The target was a DUF2007 domain-containing protein from Acidaminococcus.

Target sequence (residues cited without a prefix): MGLFVREKLIYKERGKKEEWKRAQALLKEAGLKLSVTELPGEAPICGCGAKLDIRDFGPQGKIDRNFYYIDVPEKDYEKARTLLMEAGFSAQ

Starting antibody Fv (heavy chain H: and light chain L:, each numbered sequentially): VH: EVQLVQSGAEVKKPGESLKISCKGSGYTFTKSNIGWVRQMPGKGLEWMGIIDPENSVTRYSPSFQGQVTISADKSITTAYLQWSSLKASDTAMYYCARVDFESDIYPFDLWGQGTLVTVSS VL: DIVMTQTPLSSPVTLGQPASISCRSSQSFQDNTNNTRLSWLQQRPGQPPRLLIYEISNRFSGVPDRFSGSGAGTDFTLKISRVEAEDVGVYYCMQTSGDTATFGGGTKVEIK

Predicted starting complex, target first:
């Protein structure tokens, strides 16, 4: 964490990679500079101690459990929040 | 008026403790961070560390980690720099300076007047 | 660690003539939003430093337009188009893009 800059979280979702990409594109088109983060998520631990989820064994394959974030400079927070909300995205 | 006012000059002996202060006024103290900068006599500027006074999260230059303590009391809009045991090599001018976040990021846009610390045996 | 190297160490300049100060970093530096936070400070004799330029080329409030900043990557320049007596002092480049701040060694501008 750098104390010479301030960023605020504007977008946080799990398993919505394509929505995350669309939100990024919207904010970039408005001229905003973004900090974007994708963090891995894990399947829940079953009673045997393994990280297994029966939903992963279906025909769609593994569920996207990753966490997707967008941060913006603090000065741009209200503009970014407004843009996301007006376009129908979840905003923080 | 927007200012940072530092505590007065200090004359100390090696081994003594010291805590100097930097009081901000005329602006929203928690919408900025406070850094400390050393300038040894006749030398350039050295960054020592920075604090976010809202949550007291602090970052030190590797050269100063473990050598000084930076703290803040947001209720009186004041940041501090302190030594537990001064050395003669601590003789220097010490500046506080803010990093402003209120409208844009202005790094070290406001400086205190400096506190001269003299440590001699 | 980022090292900021300034040249020249001293710049004697005739009043009214331009001055040019170079700052070179050991590596590129950008914050999380891809901004290069390169700034220039001025320290007049006996005074604390003051901010002149931020984000490479933006003049801070109250700074005369004879000061200009430029550069990219690892190479940055501060120019004074016409040096005045009040411009005497030491000029520092500074990076604040990451978790640390790093100052250049300083360039002394003096009237010859």

All structures and binding outcomes were computed predictions, and none was tested experimentally.

In trial 1, once L:N35K was in the sequence, predicted affinity was lower. In CDR-L1, L:N35 had hydrogen-bonded to K33 and rested against it, whereas the mutant could not be placed reliably on the target. Repulsion between the two lysines was a possible cause. The starting design remained the parent sequence.

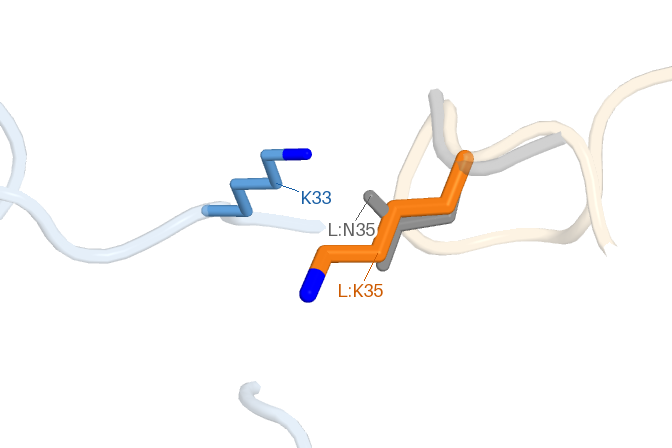
L:N35K is overlaid on the parent pose near K33, with the old side chain gray, the new one orange and the target blue. These views use one predicted model apiece and draw its polar contacts as dashes; the text goes by what most predictions agree on, which may be fewer bonds.

Taken on its own, L:N35Y in trial 2 appeared to favor predicted binding strongly. The tyrosine still lay against K33 but hydrogen-bonded to E7, suggesting that its ring suited the lysine's aliphatic stem while its hydroxyl reached the carboxylate. Elsewhere, some packing was lost, but H:D104 formed a salt bridge with K33, and backbone hydrogen bonds joined H:S103 to K75 and L:N32 to V36. This variant became the parent sequence.

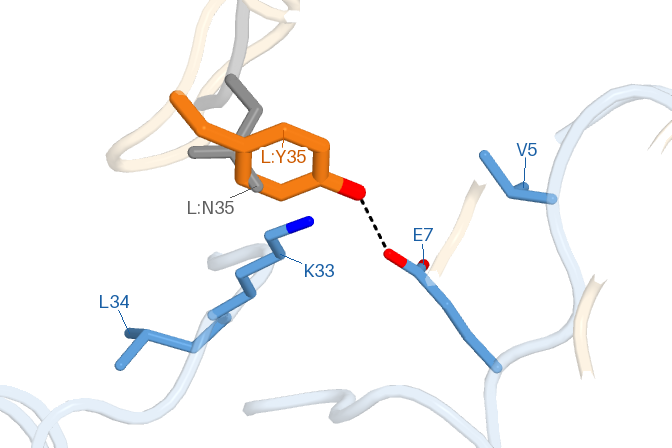
L:N35Y is shown with V5, E7, K33 and L34, with the earlier binder overlaid on the new pose.

With L:T96S in place, the trial 3 binder was expected to bind about as well as the parent sequence. Both residues at this CDR-L3 position packed against F4, so the threonine methyl seemed dispensable. H:D104 regained contact with K75, while the H:S103 bond to K75 and a salt bridge from L:R37 to E7 disappeared. The mutation was not kept.

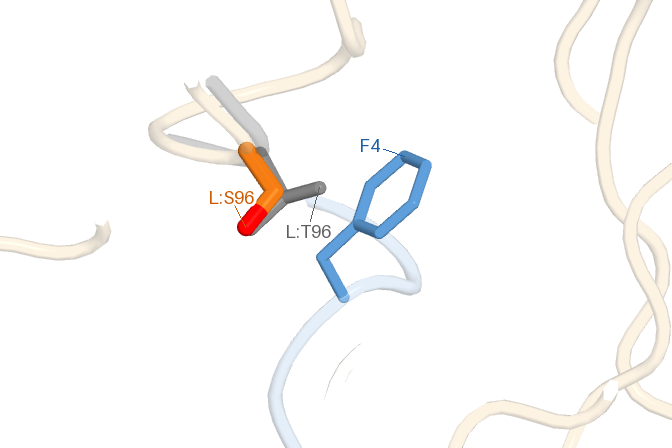
L:T96S is shown beside F4.

In trial 4, the binder with L:Y35G was predicted to bind far less avidly than the parent sequence. Glycine removed both the ring that lay on K33 and the hydroxyl available to E7, and no dependable pose emerged. This supported a direct role for the tyrosine, which was retained.

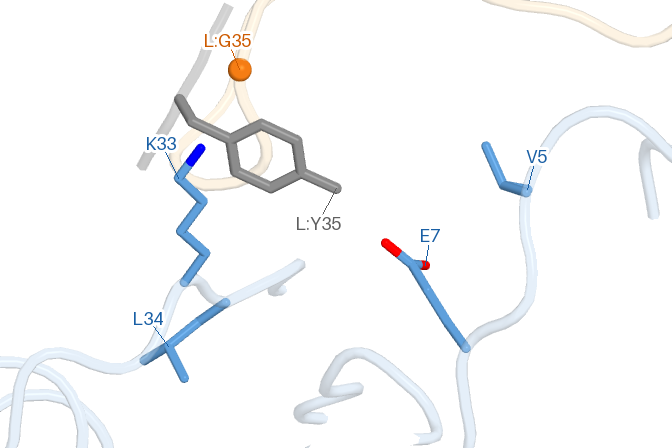
L:Y35G is shown with V5, E7, K33 and L34.

Once H:T58A and L:A101K were introduced in trial 5, computed affinity fell sharply. H:T58 in CDR-H2 had only grazed L3, whereas L:A101 in CDR-L3 had packed against F4. The mutant's binding mode was uncertain. A long, charged lysine probably fitted poorly beside the F4 ring, although this trial alone could not separate the mutations. Both were discarded.

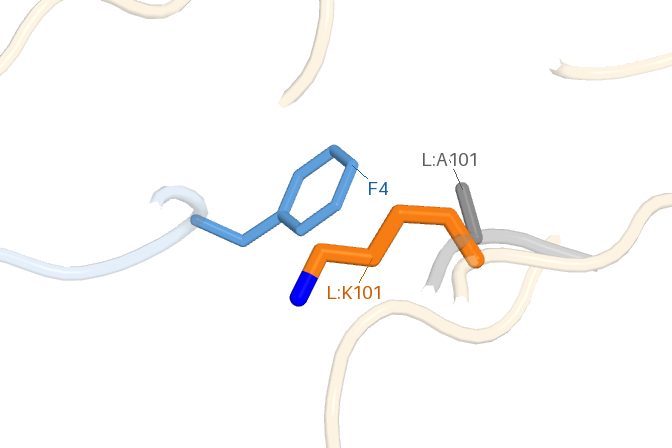
L:A101K is overlaid on the parent pose beside F4.

Taken together, H:I50K and H:F108M in trial 6 appeared to disfavor modelled binding strongly. H:I50 in CDR-H2 had contacted L3 and F4, and H:F108 in CDR-H3 had also met F4. No trustworthy complex was obtained. Adding charge to this nonpolar cluster, removing an aromatic ring, or both could have been responsible, and neither mutation was kept.

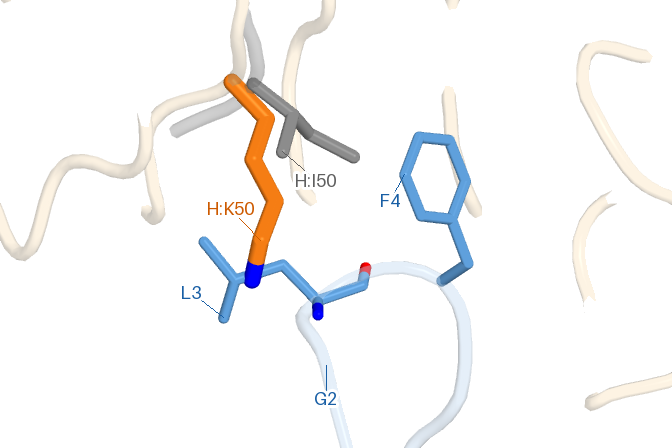
H:I50K is overlaid on the parent pose near G2, L3 and F4.

With H:F101E in place in trial 7, the binder was expected to bind much worse. This CDR-H3 phenylalanine had spanned F4, V5 and R6, while the mutant could not be positioned with confidence. Any attraction between glutamate and R6 apparently failed to replace the broad nonpolar surface of the ring. The parent sequence was unchanged.

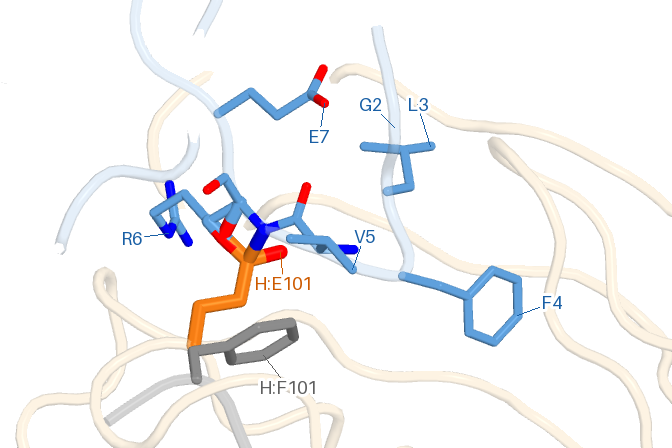
H:F101E is shown along the target segment from G2 to E7.

The trial 8 binder, with L:Y35L and L:G98P, was predicted to bind far less avidly than the parent sequence. Leucine preserved packing against K33 but could not hydrogen-bond to E7, and neighboring L:N32 and L:N34 lost bonds to the backbones of V36 and L32, respectively. In CDR-L3, where glycine had brushed G2 and F4, L:P98 gained backbone bonds with L3 and F4. These gains seemingly did not offset the loosening of CDR-L1, and the pair was dropped.

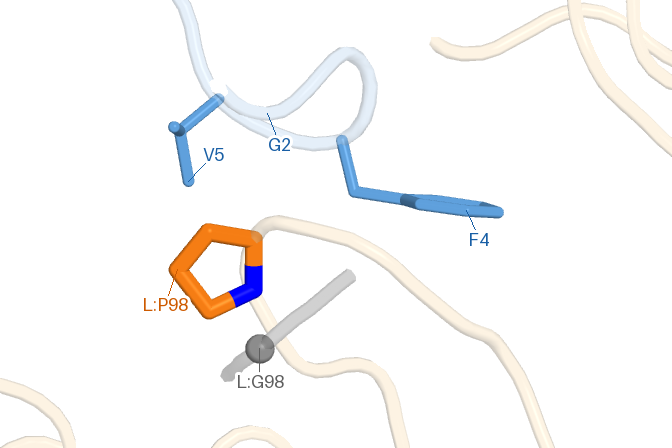
L:G98P is shown with G2, F4 and V5.

Once H:T58A alone was in the sequence, in trial 9, predicted affinity was essentially unchanged. Alanine, like threonine, made only marginal contact with L3, although adjacent H:V57 stopped packing against that residue. This result pointed to L:A101K as the likely source of the decline in trial 5. H:T58A was not carried forward.

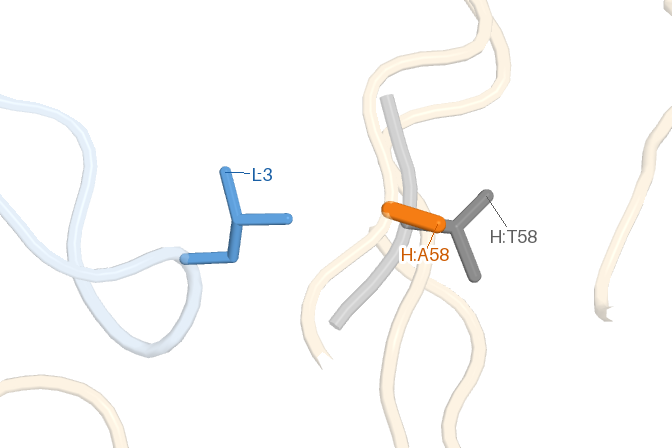
H:T58A is shown beside L3.

As a pair, L:N34F and L:T100W in trial 10 appeared to weaken computed binding greatly. In CDR-L1, L:N34 had hydrogen-bonded to the backbones of L32 and L34 and packed against K33 and L34. Phenylalanine touched K28, L34 and V36 but made none of those bonds. Position L:100 in CDR-L3 stayed at the fringe of F4, so the lost asparagine bonds were the likelier explanation, though that mutation was not tested alone. Both were rejected.

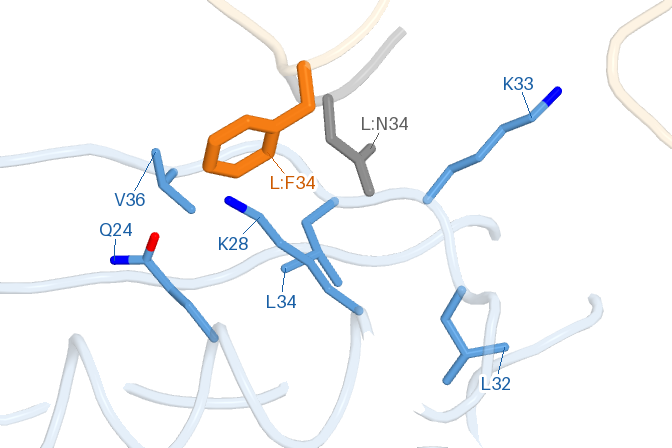
L:N34F is shown with Q24, K28, L32, K33, L34 and V36.

With L:N32L in place, the trial 11 binder was expected to bind worse. This CDR-L1 position kept its main-chain hydrogen bond with V36, but leucine did not reproduce the packing of asparagine against that residue. The site seemed to suit a compact polar amide better than a bulkier hydrocarbon, and asparagine was retained.

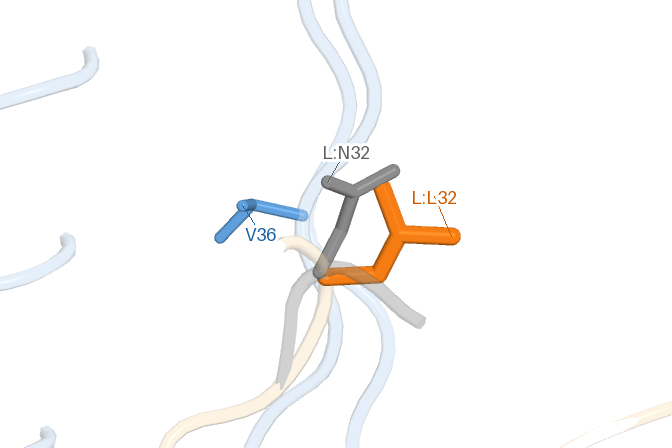
L:N32L is shown beside V36.

In trial 12, the binder with L:S97D and L:G98N was predicted to bind more avidly than the parent sequence. Neither new CDR-L3 residue contacted the target consistently; previously, L:S97 had also lacked a stable contact and L:G98 had skimmed G2 and F4. However, L:D99 gained packing against G2 and a hydrogen bond to the L3 backbone, and L:N32 gained one to S35, while H:R59 eased away from L3. The benefit was probably indirect, perhaps through loop conformation, and could not be assigned to either mutation. Both joined L:N35Y in the parent sequence.

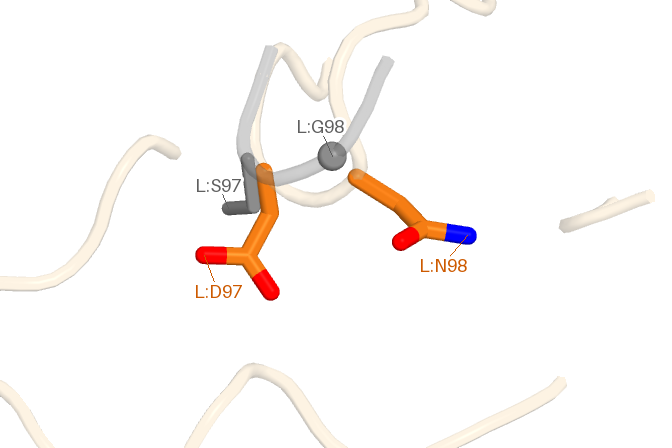
L:S97D and L:G98N are shown, with no target residue near enough to be drawn.

Once H:F101I and L:Y35V were added in trial 13, modelled affinity was much lower. Isoleucine kept contact with R6 but not F4 or V5, and valine kept contact with K33 but not E7. Hydrogen bonds from H:T30 and H:N33 to R6 also vanished, as did the H:D104 salt bridge with K33. The smaller, branched side chains may have left both regions underpacked, but their individual effects were unresolved. Neither was adopted.

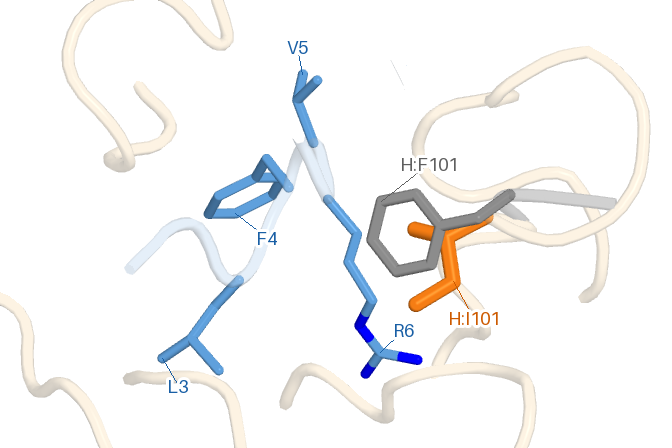
H:F101I is shown with L3, F4, V5 and R6.

Taken together, H:R59E and L:T100L in trial 14 appeared roughly neutral for predicted binding. In CDR-H2, glutamate packed against L3, which arginine had scarcely reached, while L:100 remained peripheral to F4. L:D99 shifted its hydrogen bond from the backbone of L3 to that of G2, and L:R37 lost its salt bridge with E7. Both mutated sites seemed to lie on a tolerant rim of the interface. The parent sequence stayed as it was.

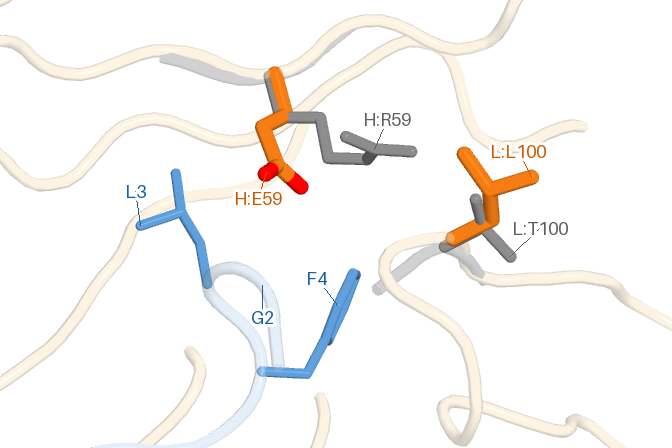
H:R59E and L:T100L are shown with G2, L3 and F4.

With H:I50T and H:F101W in place in trial 15, the binder was expected to bind worse. Threonine preserved the contacts of isoleucine with L3 and F4, but tryptophan met only R6, giving up F4 and V5. H:R59 replaced H:V57 against L3, and the backbone bonds from H:T30 to R6 and H:S103 to K75 were lost. The larger ring may have fitted poorly, although the more polar threonine could also have contributed. Neither mutation was retained.

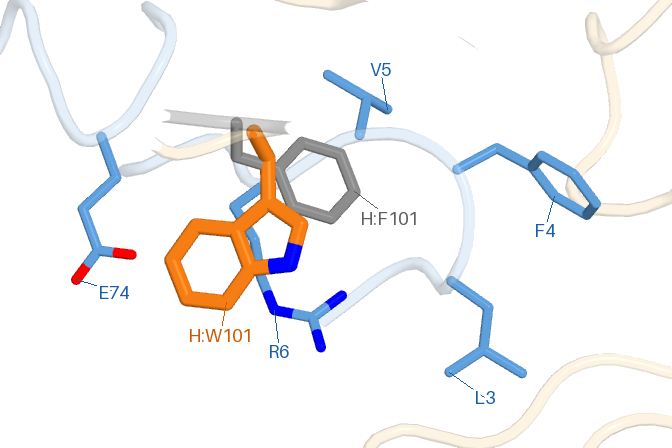
H:F101W is shown with L3, F4, V5, R6 and E74.

The trial 16 binder, with L:Y35H and L:D99E, was predicted to bind far less avidly than the parent sequence. Histidine bonded to the L34 backbone instead of engaging E7 and K33. The longer glutamate lost the aspartate's bond to L3 and only brushed M1, G2 and F4. Although L:N98 gained backbone bonds with L3 and F4, L:N32 lost its bonds to S35 and V36, and H:I105 left P73. Either mutation might have displaced the loops, and both were discarded.

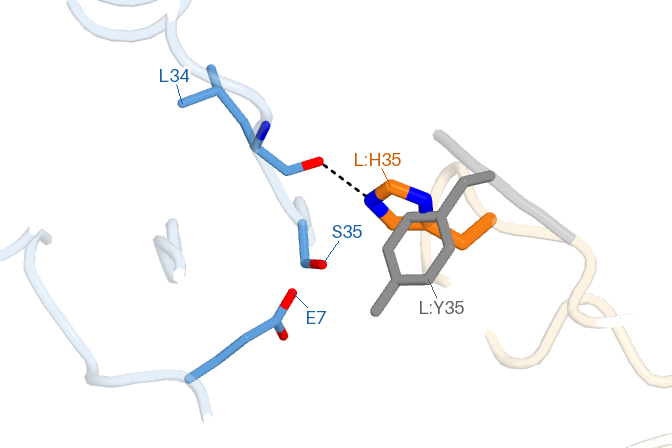
L:Y35H is shown with E7, L34 and S35, with the earlier binder overlaid on the new pose.

The best design carried L:N35Y, L:S97D and L:G98N. Its interface was modelled with confidence, and it was predicted to bind far better than the starting Fv.

Final sequence: VH: EVQLVQSGAEVKKPGESLKISCKGSGYTFTKSNIGWVRQMPGKGLEWMGIIDPENSVTRYSPSFQGQVTISADKSITTAYLQWSSLKASDTAMYYCARVDFESDIYPFDLWGQGTLVTVSS VL: DIVMTQTPLSSPVTLGQPASISCRSSQSFQDNTNYTRLSWLQQRPGQPPRLLIYEISNRFSGVPDRFSGSGAGTDFTLKISRVEAEDVGVYYCMQTDNDTATFGGGTKVEIK

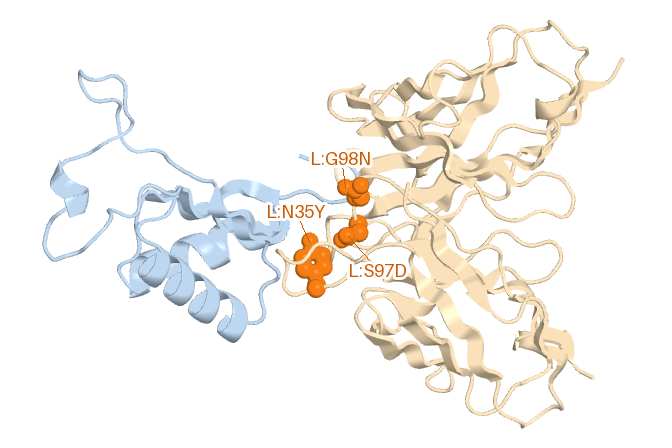
The final complex is shown with the target pale blue, the binder pale orange and the side chains that differ from the start as orange spheres.

Overall, the predictions favored a binder that held two regions of the target. Near the N-terminus, F4 was surrounded by the largely nonpolar H:W47, H:I50, H:V99, H:F101, H:F108, L:T96 and L:A101, while H:D52 and H:N33 supplied polar partners for R6 and L:D99 bonded to the L3 backbone. Designs fared best with phenylalanine at H:101 and a small residue at L:101. Along L32 to V36, the predictions favored asparagines at L:32 and L:34 for bonding to the target backbone, and above all tyrosine at L:35, which linked K33 to E7. Acidic H:D104 and L:E55 complemented K33, and basic L:R37 complemented E7.

The substitutions in trials 3, 9 and 14 indicated some latitude at L:96, H:58, H:59 and L:100, and the paired L:D97 and L:N98 appeared to help indirectly. The predictions disfavored designs that placed charge around F4, exchanged the CDR-L1 asparagines at L:32 or L:34 for hydrophobic residues, or replaced H:F101 or L:Y35.